# Designing a minibinder against a Marinimicrobia TonB-dependent receptor-like protein

The target was a TonB-dependent receptor-like beta-barrel domain-containing protein from a Marinimicrobia bacterium.

Target sequence: MDASLGYLKTWVEKFIYFASEGMETSGGDREAAMSPVITGSLRLNYSNDSGIFGSVRTSYKSGYFYSDSHNEKAEPYTLTNLALGKSFGKTTAKIWIRNAFDERFTTRGFYFGLIPPNYPDQLWKSYGDPRQIGVSMDYKF

Starting minibinder: GFELPLDFAYRPDEDDDGNPVSVFDDSVRVIKEDDDGNETEVFFETFTARDQNIQTAFNTAVTAMRRMIQEALDVVAALQ

Computed backbone of the complex, before any changes:
Amino acid sequence: MDASLGYLKTWVEKFIYFASEGMETSGGDREAAMSPVITGSLRLNYSNDSGIFGSVRTSYKSGYFYSDSHNEKAEPYTLTNLALGKSFGKTTAKIWIRNAFDERFTTRGFYFGLIPPNYPDQLWKSYGDPRQIGVSMDYKF
Amino acid sequence: GFELPLDFAYRPDEDDDGNPVSVFDDSVRVIKEDDDGNETEVFFETFTARDQNIQTAFNTAVTAMRRMIQEALDVVAALQ
């Protein structure tokens, strides 16, 4: 069994900037962008003398701000991966599922404007992979 | 010695219009291991099959996998 727990305390001091001519905005005074306060993972592995093996890996990230100057937060998410396989002779084969619960999650966010006339900043998100199912095989010779 | 790792993975996706598509991702590698246990990757190829019809995507991915496996085996033969 492998497990980890991460606690990350960050602080970005308040700062002032001008997002446009004559407009003053403030940011900071909170945890740093892209820096989840709580993270965790757990991996359980099984194997036996017959060559059968399996694993479960679950990981968690708490929500976080996408930038130090904007207020949107990513949702917290949990990802679970499963594998079951068998080794026999020179061959190892396994079936697996990544993101078994088909969790929708973001991996990055950034702000910019694309919509005329004023091109206001809008959050644009990059998403992680959906559930994937696969087979892997390794043969030594 | 040599190792031949293979991967064959399915994932759902969408086209530009939001219609569902099926995607299969294939990969084939050859890893050469010397007598000291050092490993060098001597072949790596991937192929992605993508189609609204899952059977079409699957058949395309299988055809590509067979081709890539033969190419990998040809590399092994050339190095022996």

Every structure and every effect on binding described here was predicted by computation, not measured.

## The helix and strand near the target's C-terminus

The first variant changed V to I at position 76, in the binder's helix, where the valine rested against the target's terminal residue, F141. The calculation disfavored it. No reliable bound arrangement emerged, so the contacts could not say why. Isoleucine is only slightly larger than valine, and any crowding it caused seems to have been specific to this stage of the design.

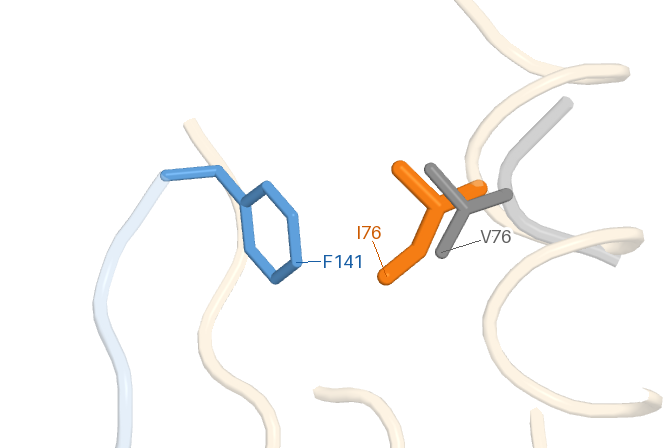
V to I at position 76 beside target F141, with the old side chain in gray, the new one in orange and the target in blue. Dashes in these pictures mark polar contacts in a single prediction; the discussion ignores those that don't recur across predictions.

The starting design remained the incumbent, the best so far, and next received L to Y at position 4. This leucine lay in the binder's first strand, hydrogen-bonded backbone to backbone with target Y139. Predicted binding was far weaker, and the complex could not be modelled with confidence. Tyrosine has the same backbone groups, so its bulky ring may have been hard to accommodate where the strands met.

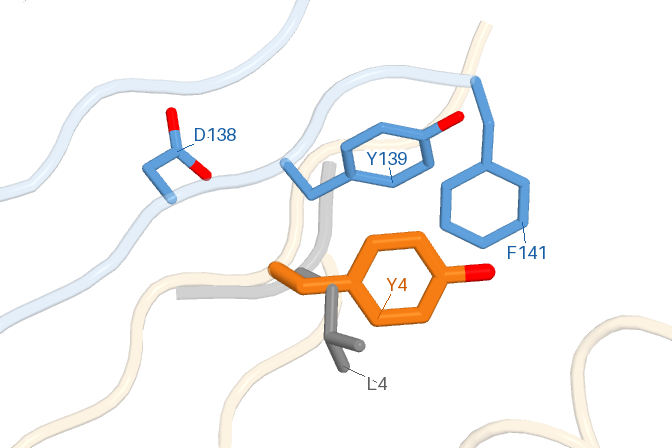
L to Y at position 4, overlaid on the earlier design's pose, with target D138, Y139 and F141.

## The strand near I133 and Q132

Farther along that strand, binder Y10 paired its backbone with target I133. Changing Y to F at position 10 removed only a hydroxyl group. The calculation strongly disfavored this variant and found no dependable placement for it. Since the tyrosine's known contact ran through its backbone, the interface offered no explanation for so large an effect.

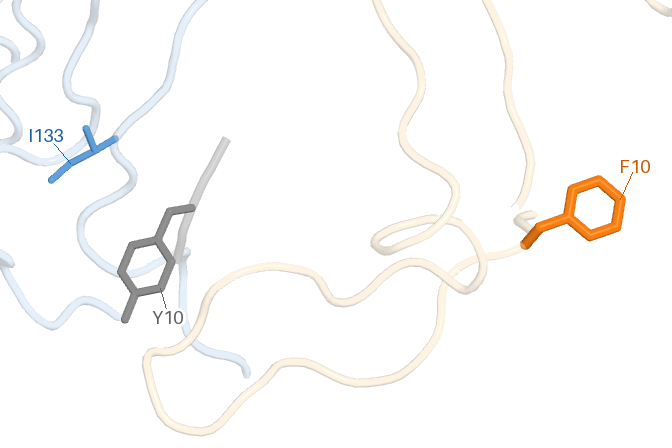
Y to F at position 10, superimposed on the earlier design's pose, next to target I133.

Then came R to N at position 11, replacing a strand arginine that lay against target Q132. Predicted binding fell sharply, and the binder's position on the target became uncertain. Asparagine is short and neutral, so it may have lacked the reach or the positive charge useful here.

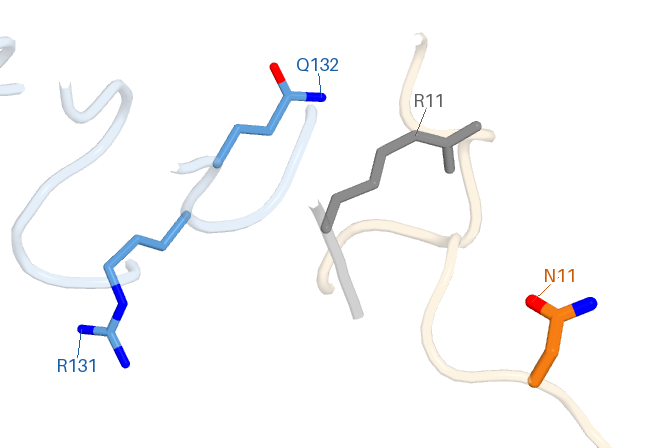
R to N at position 11, overlaid on the earlier design's pose, with target R131 and Q132.

The next mutation was E to R at position 14, a site on the same strand with no persistent contact with the target. This one was favored by the calculation and became the incumbent. The arginine made no lasting contact either, leaving the gain unexplained. A change in the binder's overall charge or its own conformation was a possible cause.

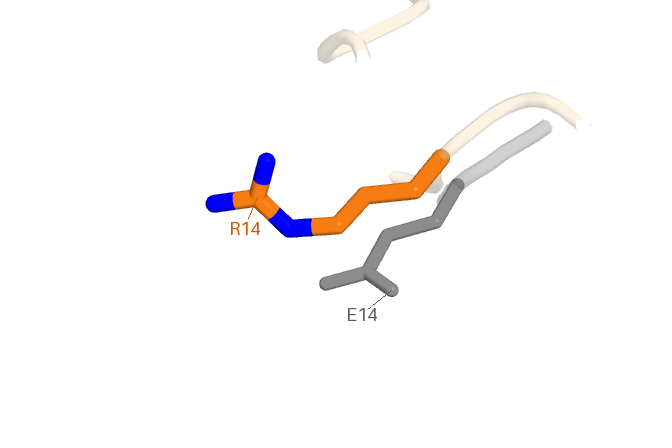
E to R at position 14, with no target residue near enough to be drawn.

With R14 in place, a variant tried Y to W at position 10, where the tyrosine still formed its backbone hydrogen bond with target I133. Predicted binding was essentially unchanged, and Y10 stayed. Tryptophan preserved that bond and also leaned its ring against I133. Tyrosine and tryptophan both carry a polar group that phenylalanine lacks, which might have mattered, although the phenylalanine had been tested before R14 arrived.

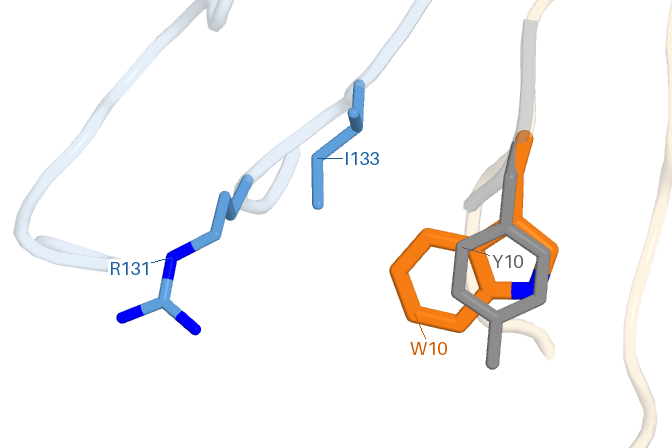
Y to W at position 10, alongside target R131 and I133.

## The strand near D138 and M137, and the helix

Binder E3 lay against target D138 and K140, which put its negative charge close to that of the aspartate. The mutation here was E to R at position 3. Predicted binding grew stronger, and this variant took over as the incumbent. R3 formed a salt bridge with D138, and binder P5 came to rest on the same target residue. Replacing repulsion with attraction plausibly helped in this design, though that did not make the bridge a requirement.

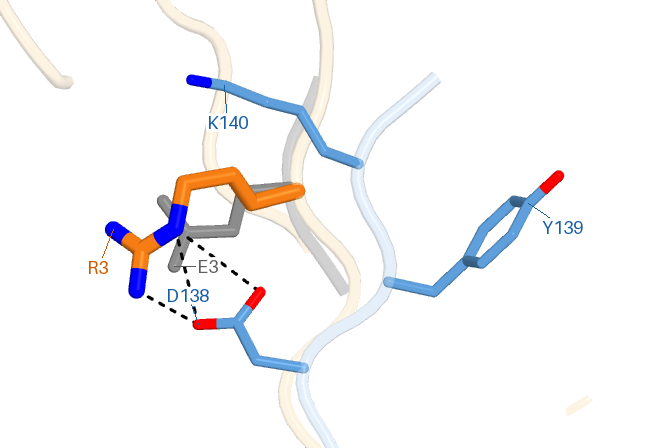
E to R at position 3, with target D138, Y139 and K140.

Next was L to E at position 6. This strand leucine both paired with the backbone of target M137 and nestled against that residue. The variant was heavily disfavored by the calculation, which gave no trustworthy complex. The likely problem was putting a carboxylate, which is costly to remove from water, where a hydrophobic side chain had met a methionine.

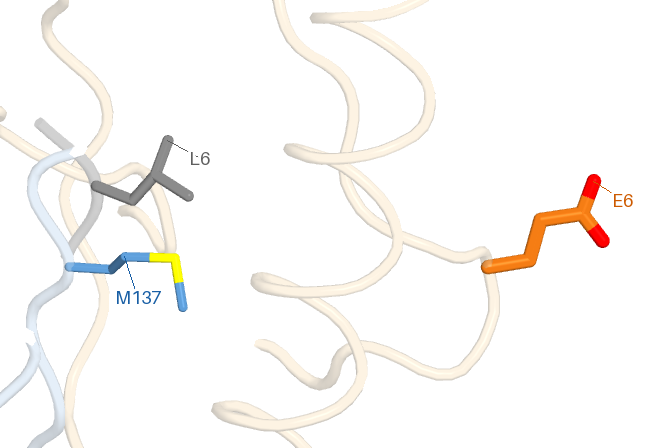
L to E at position 6, laid over the earlier design's pose, beside target M137.

In the helix, R to E at position 67 reversed the charge of a residue that had no consistent contact with the target. The calculation was indifferent, and the incumbent kept R67. The glutamate also stayed clear of the target, which probably explained the tolerance.

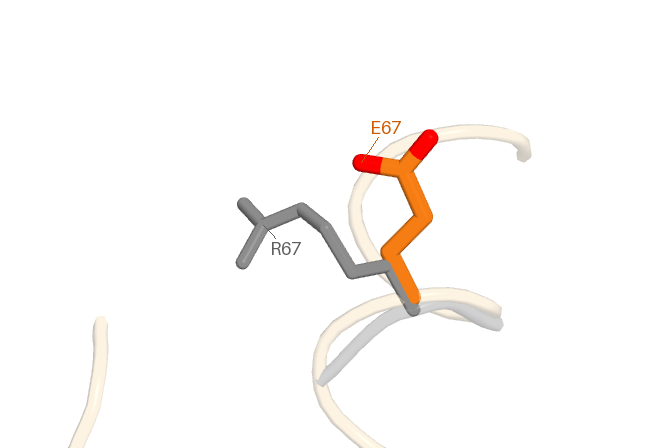
R to E at position 67, with no target residue close enough to show.

## Along the length of the strand

One variant combined F to L at position 2, P to F at position 5 and P to E at position 12. Binder F2 had paired with the backbone of target F141 and pressed against it, while P5 had touched D138 and P12 had touched P130. Together the mutations strengthened predicted binding, and all three entered the incumbent.

L2 kept both kinds of contact with F141, F5 lay on D138, and E12 only grazed P130. Binder L4 now reached F141 as well. Proline lacks a backbone NH and fits poorly in regular strands, so removing prolines may have helped, as may the rearranged packing around F141. No single mutation could be credited.

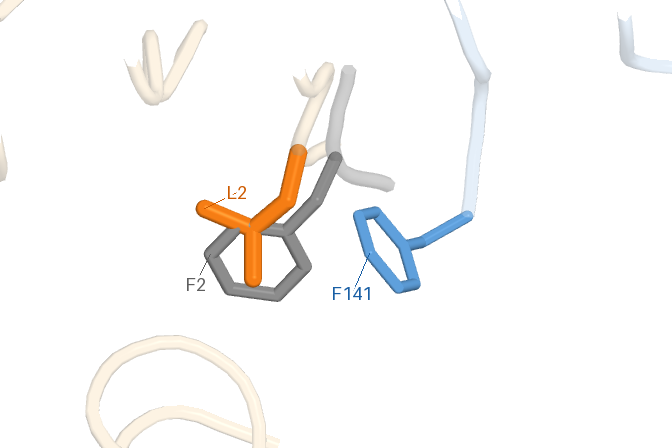
F to L at position 2, next to target F141.

In the middle of the strand, F to I at position 8 replaced a residue whose backbone was hydrogen-bonded to target V135. Predicted binding held about level, so F8 remained. Isoleucine, a good strand former, made the same bond, suggesting that the aromatic ring was dispensable.

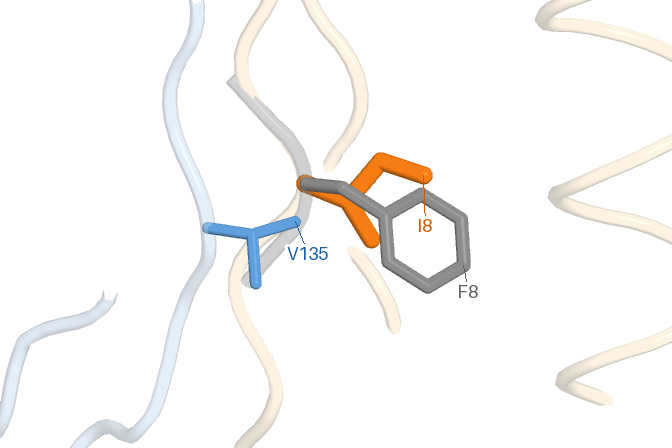
F to I at position 8, beside target V135.

Another variant brought together L to F at position 4, A to I at position 9 and E to N at position 12. L4 had paired with target Y139 and touched F141, A9 had sat against W96, and E12 had brushed P130. The calculation disfavored the combination, and it was dropped.

I9 touched both W96 and Q132, while N12 remained marginal to the interface. F4 kept its backbone bond but lost F141, as did binder L73 and V76 in the helix. An aromatic ring at position 4 may have disturbed this hydrophobic cluster. That would agree with the tyrosine result, but the accompanying mutations could also have been responsible.

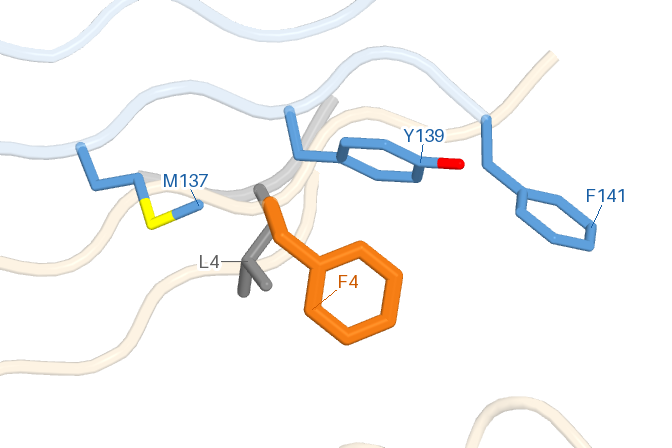
L to F at position 4, with target M137, Y139 and F141.

## Around F141 and D138

The following variant carried R to E at position 3, A to G at position 72 and V to I at position 76. R3 had bridged to target D138 and lain against K140. In the helix, A72 had no regular target contact and V76 touched F141. Predicted binding barely moved, and the incumbent stood.

E3 again placed its charge near D138 while staying against K140. G72 made no steady contact, and I76 touched F141, although binder L2 no longer packed there. Two residues that had fared worse earlier, E3 and I76, were thus tolerated in this combination. The improved strand may have been more forgiving, or the mutations may have offset each other.

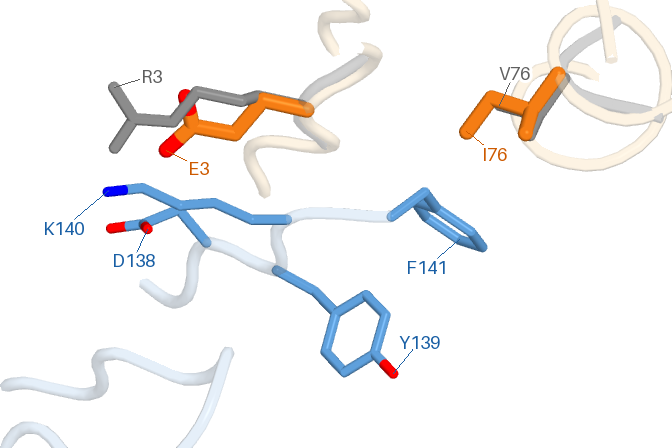
R to E at position 3 and V to I at position 76, with target D138, Y139, K140 and F141.

A single mutation, L to V at position 4, shortened the residue that paired with target Y139 and touched F141. The calculation showed no real preference, so leucine was retained. Valine maintained both interactions, though L2 lost its packing on F141. Taken with the tyrosine and phenylalanine variants, this suggested that position 4 suited an aliphatic side chain better than a ring.

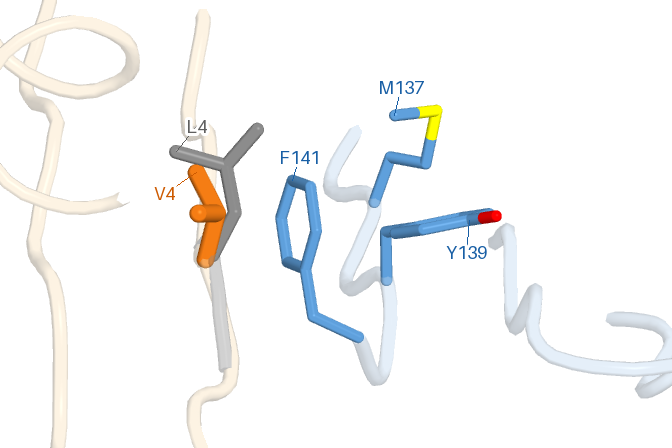
L to V at position 4, with target M137, Y139 and F141.

F to Y at position 5 added a hydroxyl to the ring lying on target D138. Predicted binding was much the same, and F5 stayed. Tyrosine occupied the same spot without forming a new hydrogen bond, so the hydroxyl apparently had little to offer.

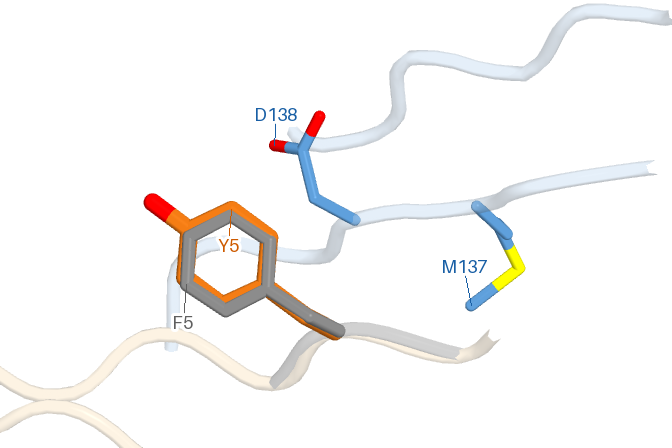
F to Y at position 5, near target M137 and D138.

L to P at position 2, F to I at position 5 and F to I at position 8 were then tried together. The original residues had engaged target F141 through backbone and packing, D138 through packing, and V135 through the backbone, respectively. The set was neither favored nor disfavored, leaving the incumbent in place. Each replacement kept its predecessor's contacts, although binder L4 slipped off F141. Proline may have been acceptable so near the strand's end because its carbonyl can still accept a hydrogen bond.

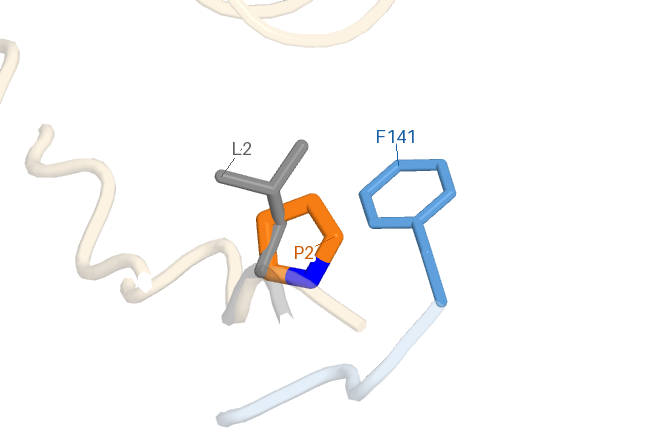
L to P at position 2, beside target F141.

## Charged residues along the strand

Binder D7 formed a hydrogen bond with target S136, and D to E at position 7 lengthened its side chain. Predicted binding showed no clear change, so D7 was kept. The glutamate retained the S136 bond, touched W96 and formed a salt bridge with target R98. The cost of ordering and desolvating a flexible, charged side chain may have cancelled the benefit of these additions.

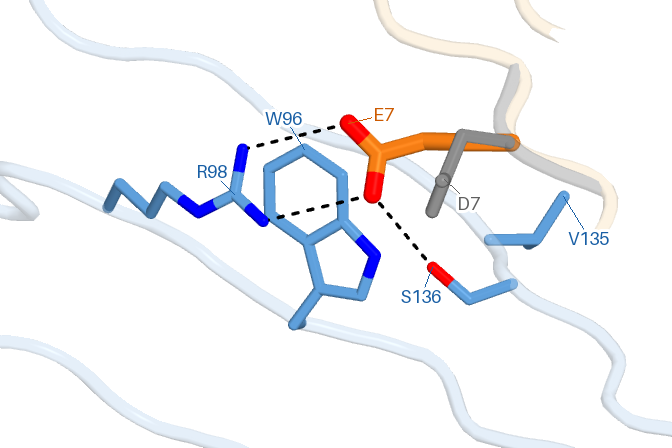
D to E at position 7, with target W96, R98, V135 and S136.

F to D at position 5 put an acid in place of the ring resting on target D138. The calculation rated this about equal to the incumbent, which was retained. D5 sat near the like charge of D138, and binder R3 lost its salt bridge, now merely touching that residue. The contacts looked less favorable and did not explain the tie, but they suggested that neither the ring nor the bridge was essential.

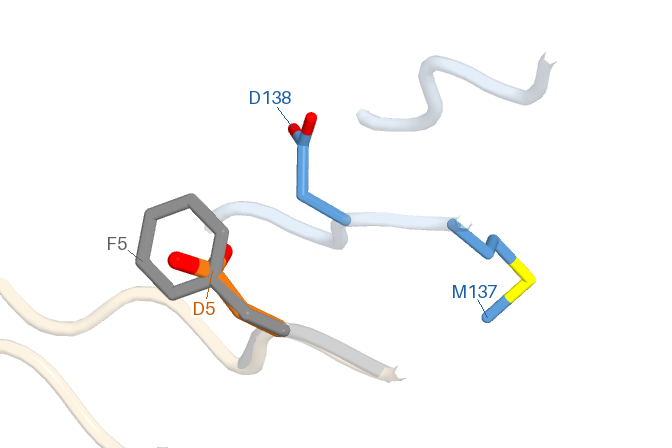
F to D at position 5, near target M137 and D138.

A further variant combined L to I at position 2, R to D at position 3 and R to K at position 11. L2 had paired with and packed against target F141, R3 had bridged to D138 and touched K140, and R11 had lain on Q132. Predicted binding came out about even, and none of the mutations was adopted.

I2 behaved like the leucine, while D3 only skimmed Y139 and K140. K11 touched P130 and Q132 and formed a salt bridge with target D129, which may have compensated for the lost bridge at position 3. Unlike asparagine, lysine preserved a long, positive side chain at position 11.

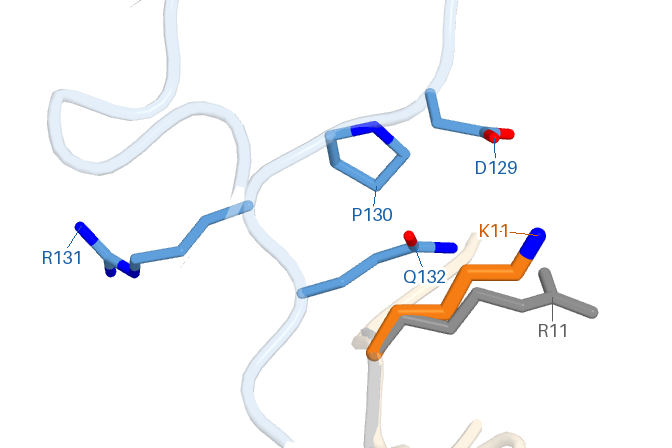
R to K at position 11, with target D129, P130, R131 and Q132.

## The whole interface

The best design carried E to R at position 14, E to R at position 3, and the jointly introduced F to L at position 2, P to F at position 5 and P to E at position 12. Its predicted binding was far stronger than that of the starting design, and its interface was modelled with confidence.

Final minibinder: GLRLFLDFAYREDRDDDGNPVSVFDDSVRVIKEDDDGNETEVFFETFTARDQNIQTAFNTAVTAMRRMIQEALDVVAALQ

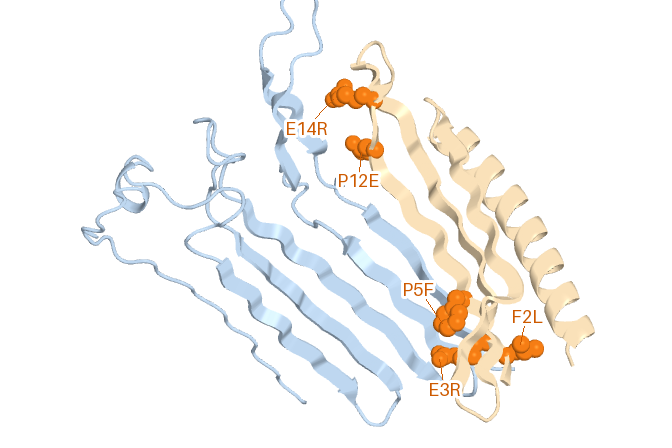
The final complex, with the target in pale blue, the binder in pale orange and the side chains that differ from the start as orange spheres.

The predictions favored a binder that laid a strand alongside the target's C-terminal strand. Binder positions 2, 4, 6, 8 and 10 carried the backbone pairing, to target F141, Y139, M137, V135 and I133 respectively. Hydrophobic residues at positions 2 and 4 surrounded F141, joined by L73 and V76 from the helix. Position 4 did best with leucine or valine, position 6 with leucine, and position 10 with tyrosine or tryptophan. Position 8 accepted phenylalanine or isoleucine.

Between the paired residues, the calculation favored a long, positive side chain at position 11 and accepted either acid at position 7, facing target S136. A9 sufficed against W96, and position 5 was permissive. Arginine at position 3 suited D138 but appeared less important once the rest of the strand had changed. Arginine at position 14 was favored without a steady contact.

The predictions argued against an aromatic ring at position 4, glutamate at position 6, phenylalanine at position 10 and asparagine at position 11, and for caution with isoleucine at position 76. Above all, they favored keeping the strand pairing and its hydrophobic packing intact, since extra side-chain contacts alone did not reliably strengthen predicted binding.